# Designing a minibinder for a type I restriction modification DNA specificity domain

The target is a type I restriction modification DNA specificity domain from Pseudomonadota.

Target sequence: MNKLDISGWKEFVIGKLFEIKRPDSRSIKQYEDGSVPFVSSGNFNNGIDKFVTPFSDECLDRGNCITISPVDGSCFYQPTDFLGRGGGGSSIILLYNDNLNEKNGMFISTILRKH

Starting binder: EEWPLGPPPPGADQEVLEFLRKLMAEYAKKHGVKFPKRKYKSQEEYARYLFEQLGRLFEGMPDEDVEDFRREFEEKLQ

This is the structural model for those sequences.
């Protein structure tokens, strides 16, 4: 069975299929413990570093989102609202599409992760 | 061209889109899922329609079969 080259597909998925956004959160150490997931560049626990209390002037990043770590390409589907790690070159990448749901998001995340 | 699932337009992603289309058609037939007719002009439009319908297909399938679909697609990739 011939293998498929997906290098062009990965670029297409990230750049053309999805709306790309960047989070605006502060450094994780500025946050007190709370109930909102803080999603960072980690490659385990669905990308969640810890749960925090947002600042009163802060909007959450919208759930139903795929998060991508620029560090190692780890990506996860986030079903609920969260705070994504912002701040320069190590900020995570947020992918949105109106047709995204848990199942097709898990599929796309698997493809993006493996190749 | 027209849905249901005509061939993808020529381009860099044609083989991947073609395999995904065929796999979706196979599972849709097995599970009685029907796709609406749509027109498309570009690989981008085609892929957007496939992604939309992939979500609907998976919602119409047991989780075990969604896992089978994912494994089958992954085994084809480099």
């Amino acid at each position: 069975m011939n293998k498929l080259d997906i290098s062009g597909w990965k670029e297409f998925v990230i750049g053309k299929l999805f709306e790309i956004k960047r989070p605006d959160s502060r450094s994780i150490k500025q946050y007190e413990d709370g109930s909102v997931p803080f999603v960072s560049s980690g490659n385990f626990n669905n990308g969640i570093d810890k749960f925090v209390t947002p600042f009163s002037d802060e909007c959450l990043d919208r759930g139903n989102c795929i998060t991508i770590s620029p560090v190692d390409g780890s990506c996860f589907y986030q079903p609920t609202d969260f705070l994504g790690r912002g701040g320069g070159g190590s900020s995570i990448i947020l992918l949105y599409n109106d047709n995204l749901n848990e199942k097709n998001g898990m599929f796309i995340s698997t493809i993006l992760r493996k190749h | 061209e027209e849905w249901p699932l005509g061939p993808p337009p020529p381009g860099a992603d044609q083989e991947v889109l073609e395999f995904l289309r065929k796999l979706m058609a196979e599972y849709a037939k097995k599970h009685g899922v029907k796709f609406p007719k749509r027109k498309y002009k570009s690989q981008e439009e085609y892929a957007r329609y496939l992604f939309e319908q992939l979500g609907r297909l998976f919602e119409g399938m047991p989780d075990e079969d969604v896992e089978d679909f994912r494994r089958e697609f992954e085994e084809k990739l480099q």

Every structure here is a prediction, and all binding outcomes are inferred from those predictions, with none measured.

## Helix 2 and the binder's loops

F58->Q leaves predicted affinity about the same. In helix 2, F58 lies against the target's K103, N104 and F107. Glutamine loses F107 but still reaches K103 and hydrogen-bonds to the backbone of N104, which may compensate. The starting design remains the baseline.

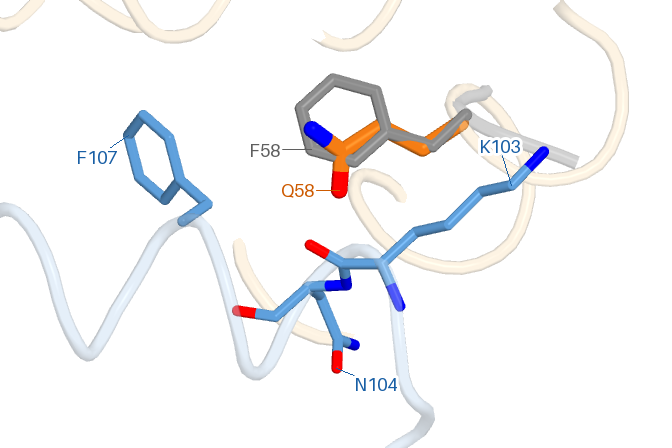
F58->Q beside the target's K103, N104 and F107, with the old side chain in gray, the new one in orange and target residues in blue. Only one of the repeated predictions is pictured each time, with dashes for its possible hydrogen bonds; the discussion ignores those that don't recur across predictions.

F58->S + Q78->L scores far below the baseline and is dropped. Serine removes the ring at 58, while leucine replaces a terminal residue whose backbone hydrogen-bonds to the target's L4 and H115. The complex cannot be modelled reliably, so the loss cannot be traced to either edit.

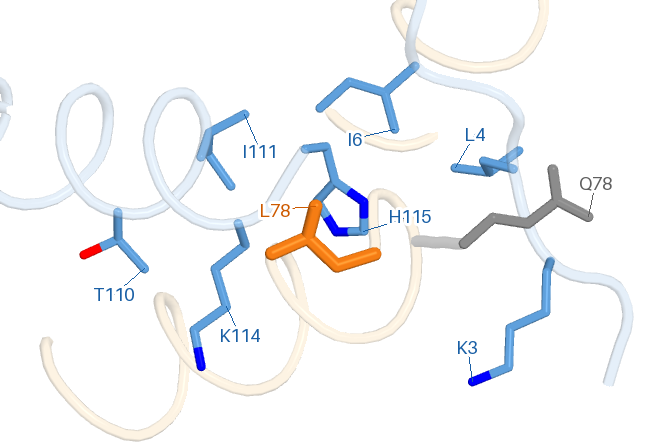
Q78->L, laid onto the baseline's pose, with the target's L4, H115 and neighbors.

A12->P is predicted to boost binding greatly and becomes the baseline. Neither residue at this loop position holds a steady contact with the target. Next door, the binder's D13 gains the target's G8, while helix 3 loses its links to the target's K114 and N2. These shifts hardly explain so large a gain, but proline may stiffen the loop in a shape suited to binding.

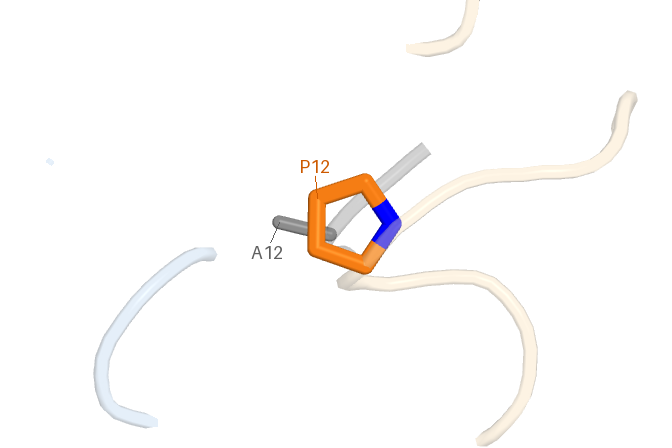
A12->P, with no target residue near enough to draw.

## Helices 1 and 2 near the target's W9 and F12

L17->F + E52->K outperforms the baseline in silico, and both edits are carried forward. The binder's L17, in helix 1, only grazes the target's W9, whereas phenylalanine settles against both W9 and F12. In helix 2, residue 52 touches the target's N99 before and after. The new aromatic cluster is the more visible explanation, though the charge reversal may contribute.

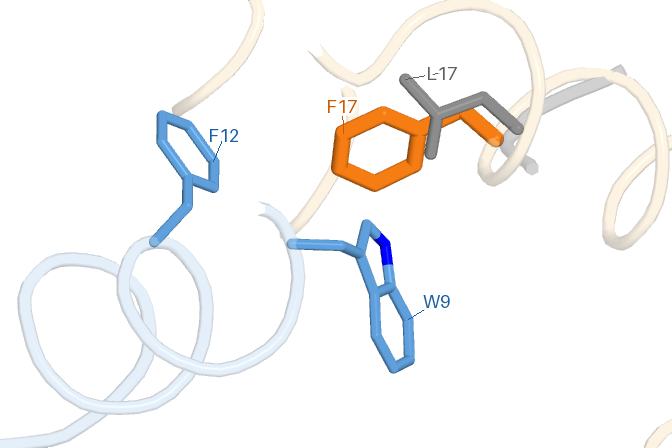
The binder's L17->F with the target's W9 and F12.

E15->R + E44->Y scores level with the baseline, which stands. Arginine in helix 1 makes fuller contact with the target's L4, and tyrosine in helix 2 rests against the target's K16 as glutamate did. Any gain may be offset elsewhere, since the binder's K76 leaves L4 and its R48 loses a hydrogen bond to the K16 backbone.

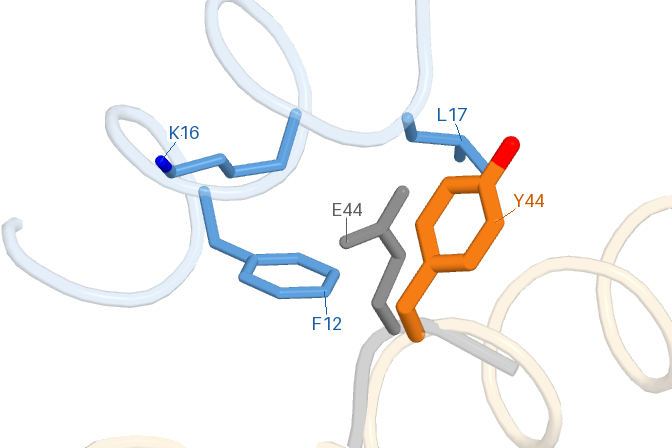
E44->Y with the target's F12, K16 and L17.

F17->Y + L20->E is expected to be a weaker binder and is set aside. Tyrosine keeps the target's W9 but loses F12, and glutamate gives up leucine's glancing contact with the target's F107. Both edits bring polar groups near aromatic surface, where shedding water would probably be costly, so either could be responsible.

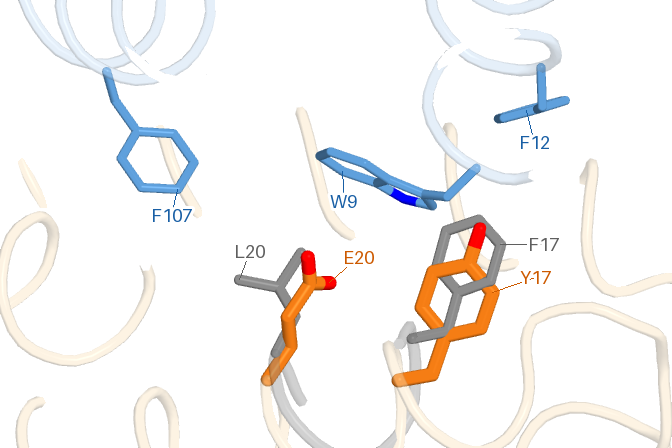
F17->Y + L20->E with the target's W9, F12 and F107.

## Along helices 2 and 3

With L77->A, predicted affinity is essentially unchanged, and the baseline keeps leucine. Alanine near the end of helix 3 still meets the target's I6, and the binder's F73 picks up the target's W9. A small nonpolar side chain seems sufficient at 77.

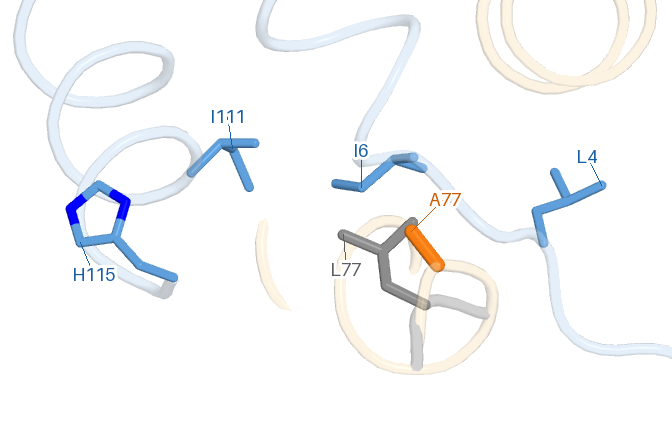
L77->A with the target's L4, I6, I111 and H115.

E44->Q + E59->F underperforms badly in silico and is discarded. In the baseline's helix 2, E44 sits against the target's K16, and E59 brushes its N101 and K103. Removing acids near lysines could weaken electrostatic attraction, although E44 was replaced without net loss in the tyrosine variant. With no dependable model of this complex, the cause stays open.

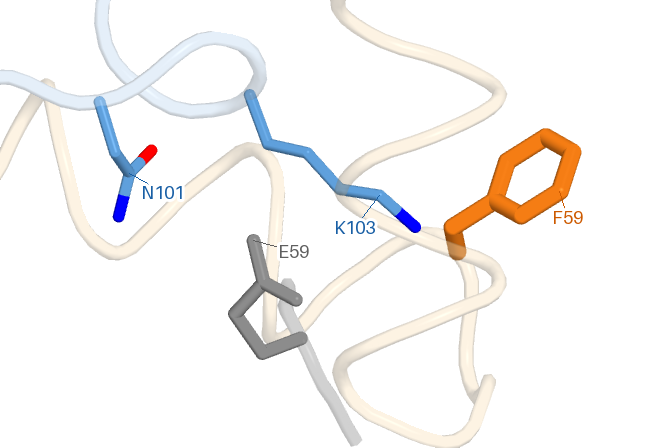
E59->F, laid onto the baseline's pose, with the target's N101 and K103.

A47->G + K76->R scores above the baseline and replaces it. Glycine in helix 2, like alanine, only skims the target's F12 and L17, though the nearby binder residue E44 regains F12. In helix 3, arginine keeps lysine's contact and backbone pairing with the target's L4, then reaches M1 and hydrogen-bonds to the N2 backbone. Its long side chain and guanidinium group plausibly suit this N-terminal loop, but neither edit is tested alone.

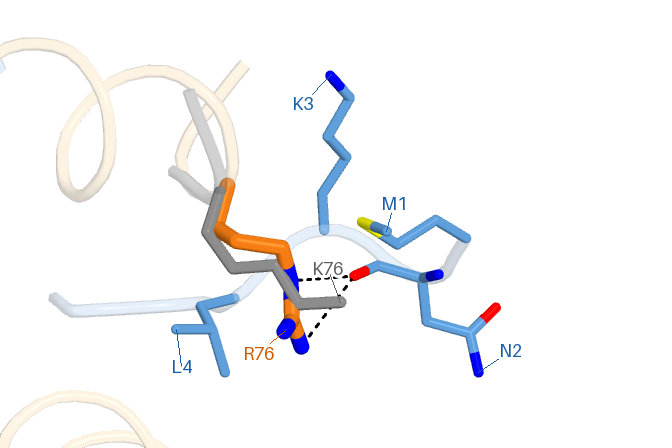
K76->R with the target's M1, N2, K3 and L4.

F58->Q + E75->M makes little difference to predicted binding and is not adopted. This time glutamine touches only the target's K103, while methionine in helix 3 gives up the hydrogen bond between its backbone and the target's K3. As with F58->Q alone, the ring at 58 appears replaceable.

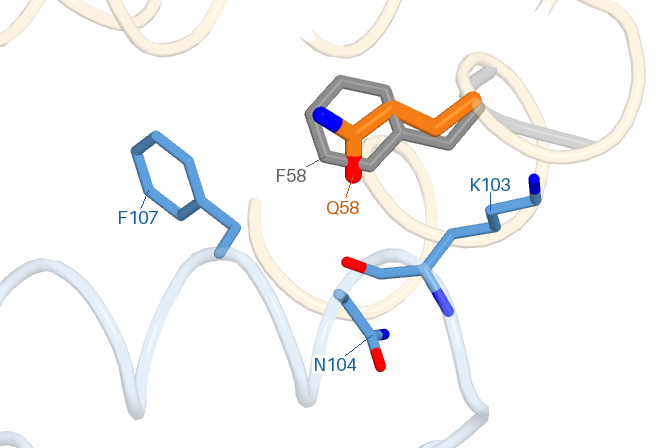
F58->Q with the target's K103, N104 and F107.

R48->W is predicted to diminish binding, so arginine stays. In helix 2, R48 touches the target's L17 and hydrogen-bonds to the K16 backbone. Tryptophan bonds to the L17 backbone instead and spreads across the target's F18, N97, N99, L100 and I108. However, the binder's F51 loses F18, N97 and N99. The larger ring seems to compete for a pocket that F51 already fills well.

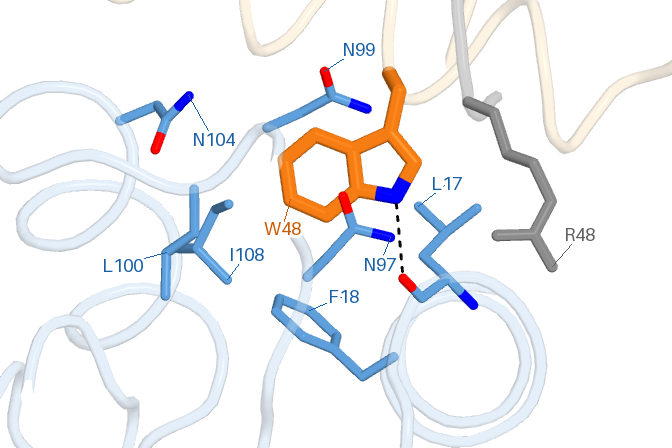
R48->W with the target's L17, F18, N97, N99, L100, N104 and I108.

For F73->L, predicted affinity is lower, and the edit is not kept. Leucine in helix 3 meets the same target residues, F107 and I111, but the binder's E74 loses its hydrogen bond to the target's H115. A smaller, branched side chain probably covers this hydrophobic patch less well than a flat ring.

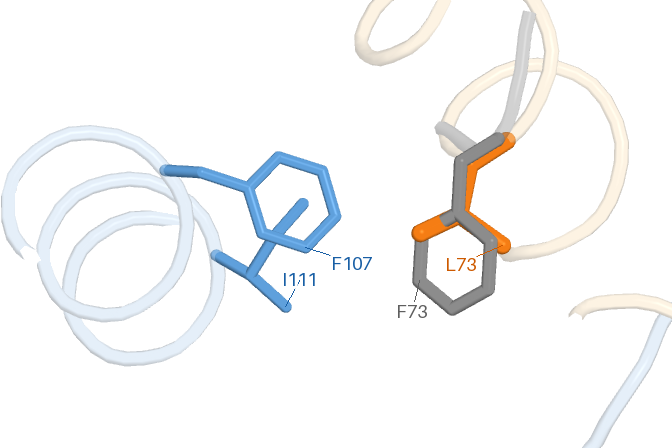
F73->L with the target's F107 and I111.

## Loop residue 13 and the helical faces

D13->E + G47->N is expected to be a much weaker binder, and the baseline holds. D13 nestles against the target's G8 and W9 and hydrogen-bonds to the W9 backbone. The longer glutamate reaches the target's F12 but loses G8 and that bond. Asparagine at 47 also meets F12, while the binder's E44 and R48 let go of the target's K16. A poorer loop fit, crowding of helix 2, or both could account for the drop.

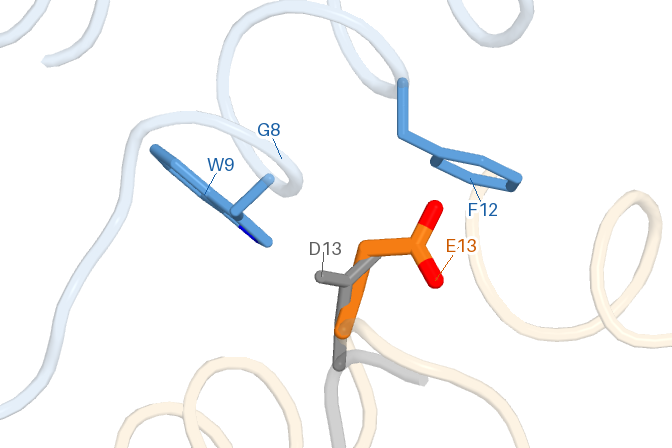
D13->E with the target's G8, W9 and F12.

D13->L + F69->M also scores far below the baseline and is dropped. Leucine keeps the target's G8 and W9 and adds F12, but its side chain cannot hydrogen-bond. In helix 3, methionine only grazes the target's F107, which F69 contacted fully. The lost bond and the thinner aromatic contact are both plausible causes.

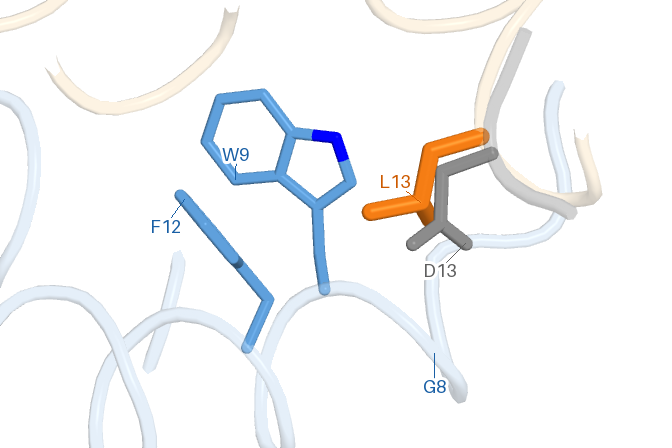
D13->L with the target's G8, W9 and F12.

F73->Y is predicted to diminish binding sharply, so phenylalanine remains. Tyrosine retains the target's F107 and I111 and adds a hydrogen bond to W9. Yet the binder's D13 loses contact with W9, and its E74 loses both a salt bridge to the target's K114 and the hydrogen bond to H115. Making room for the hydroxyl may disturb these neighbors. Together with the leucine result, this suggests a site closely matched to phenylalanine.

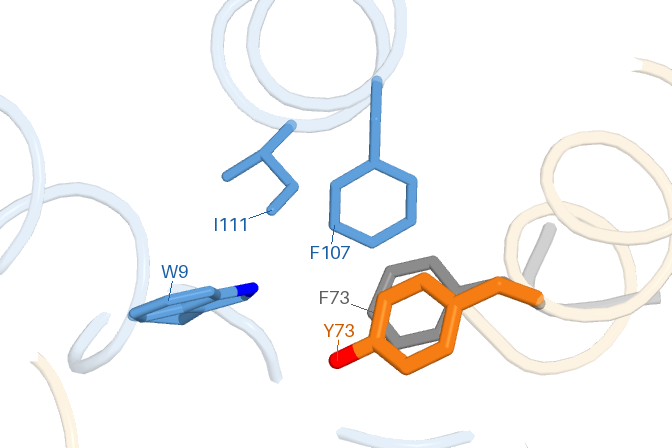
F73->Y with the target's W9, F107 and I111.

With D13->P + F51->R, predicted affinity is far lower, and neither edit is kept. Proline removes the carboxylate at 13. Arginine puts a charge where the helix 2 ring fills a pocket lined by the target's L17, F18, L100 and I108. Either change could be disruptive, and no reliable bound structure emerges to separate them.

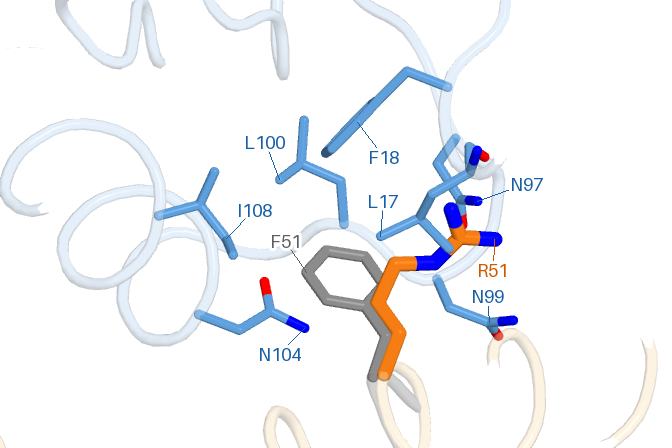
F51->R, laid onto the baseline's pose, with the target's L17, F18, L100, I108 and neighbors.

## Acidic residues on helices 1 and 3

E75->A performs on par with the baseline in silico and is not carried forward. E75 hydrogen-bonds to the target's K3 through its own backbone, and alanine makes only faint contact there. As the methionine variant also suggests, this interaction seems to contribute little.

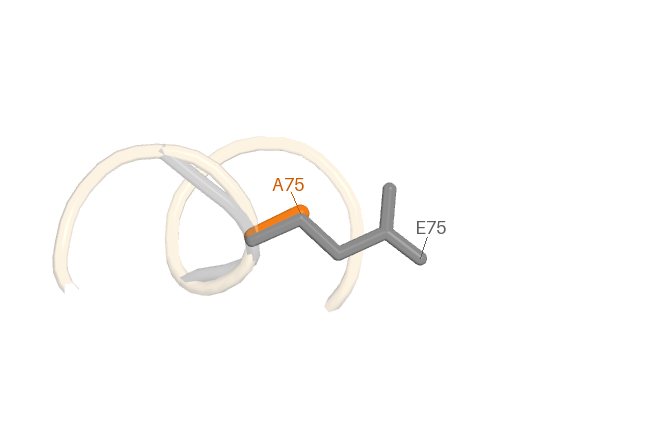
E75->A, with no target residue near enough to draw.

E15->K + E74->S is expected to bind about as well as the baseline, which is retained. Lysine loosens contact with the target's L4. Serine gives up the K114 salt bridge and H115 hydrogen bond, and only brushes the target's I111 and H115. The binder's R70 also no longer sits close to the like-charged K114, which may compensate. Lost E74 bonds alone are therefore unlikely to explain the outcomes at 73.

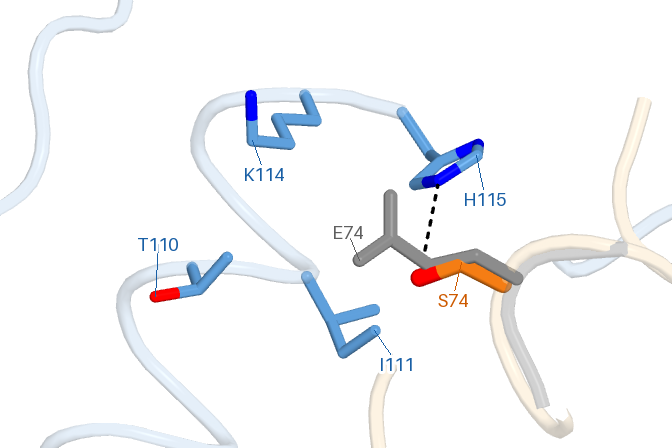
E74->S with the target's T110, I111, K114 and H115.

## What this target wants

The best design carries A12->P, L17->F, A47->G, E52->K and K76->R. It scores far above the start, and its interface is predicted with confidence.

Final binder: EEWPLGPPPPGPDQEVFEFLRKLMAEYAKKHGVKFPKRKYKSQEEYGRYLFKQLGRLFEGMPDEDVEDFRREFEERLQ

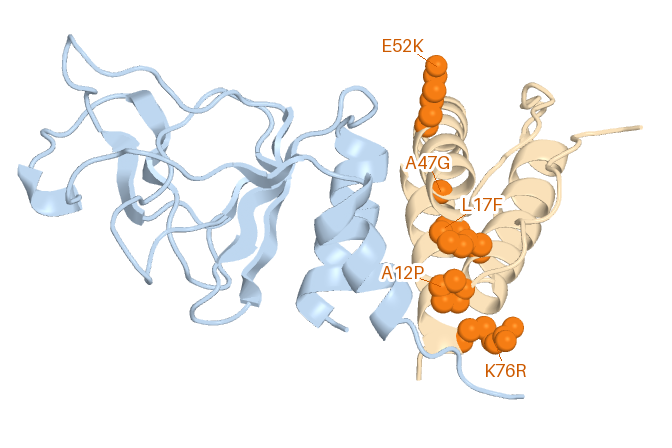
The final complex, with the target in pale blue, the binder in pale orange and side chains that differ from the start as orange spheres.

The predictions favor a binder that covers the target's hydrophobic patches with phenylalanines: F17 against W9 and F12, F51 in the pocket around L17, F18, L100 and I108, and F69 and F73 against F107. The evidence is clearest at 73, where both leucine and tyrosine lower predicted affinity. At 17, 51 and 69 it rests on modelled contacts and paired edits.

Around that core, they favor proline at 12, the only single edit that raises predicted affinity, and arginine at 48 beside the target's K16 backbone. With support only from paired edits, they also favor a short, hydrogen-bonding aspartate at 13 by the target's W9, a very small residue at 47, and arginine at 76 along the target's N-terminus.

Binder positions 15, 74, 75 and 77 tolerate the substitutions tried, and 58 accepts glutamine, all without predicted gain. The predictions argue against polar groups in the aromatic core and against bulk that displaces F51. A new contact seems worthwhile only if its neighbors keep their fit.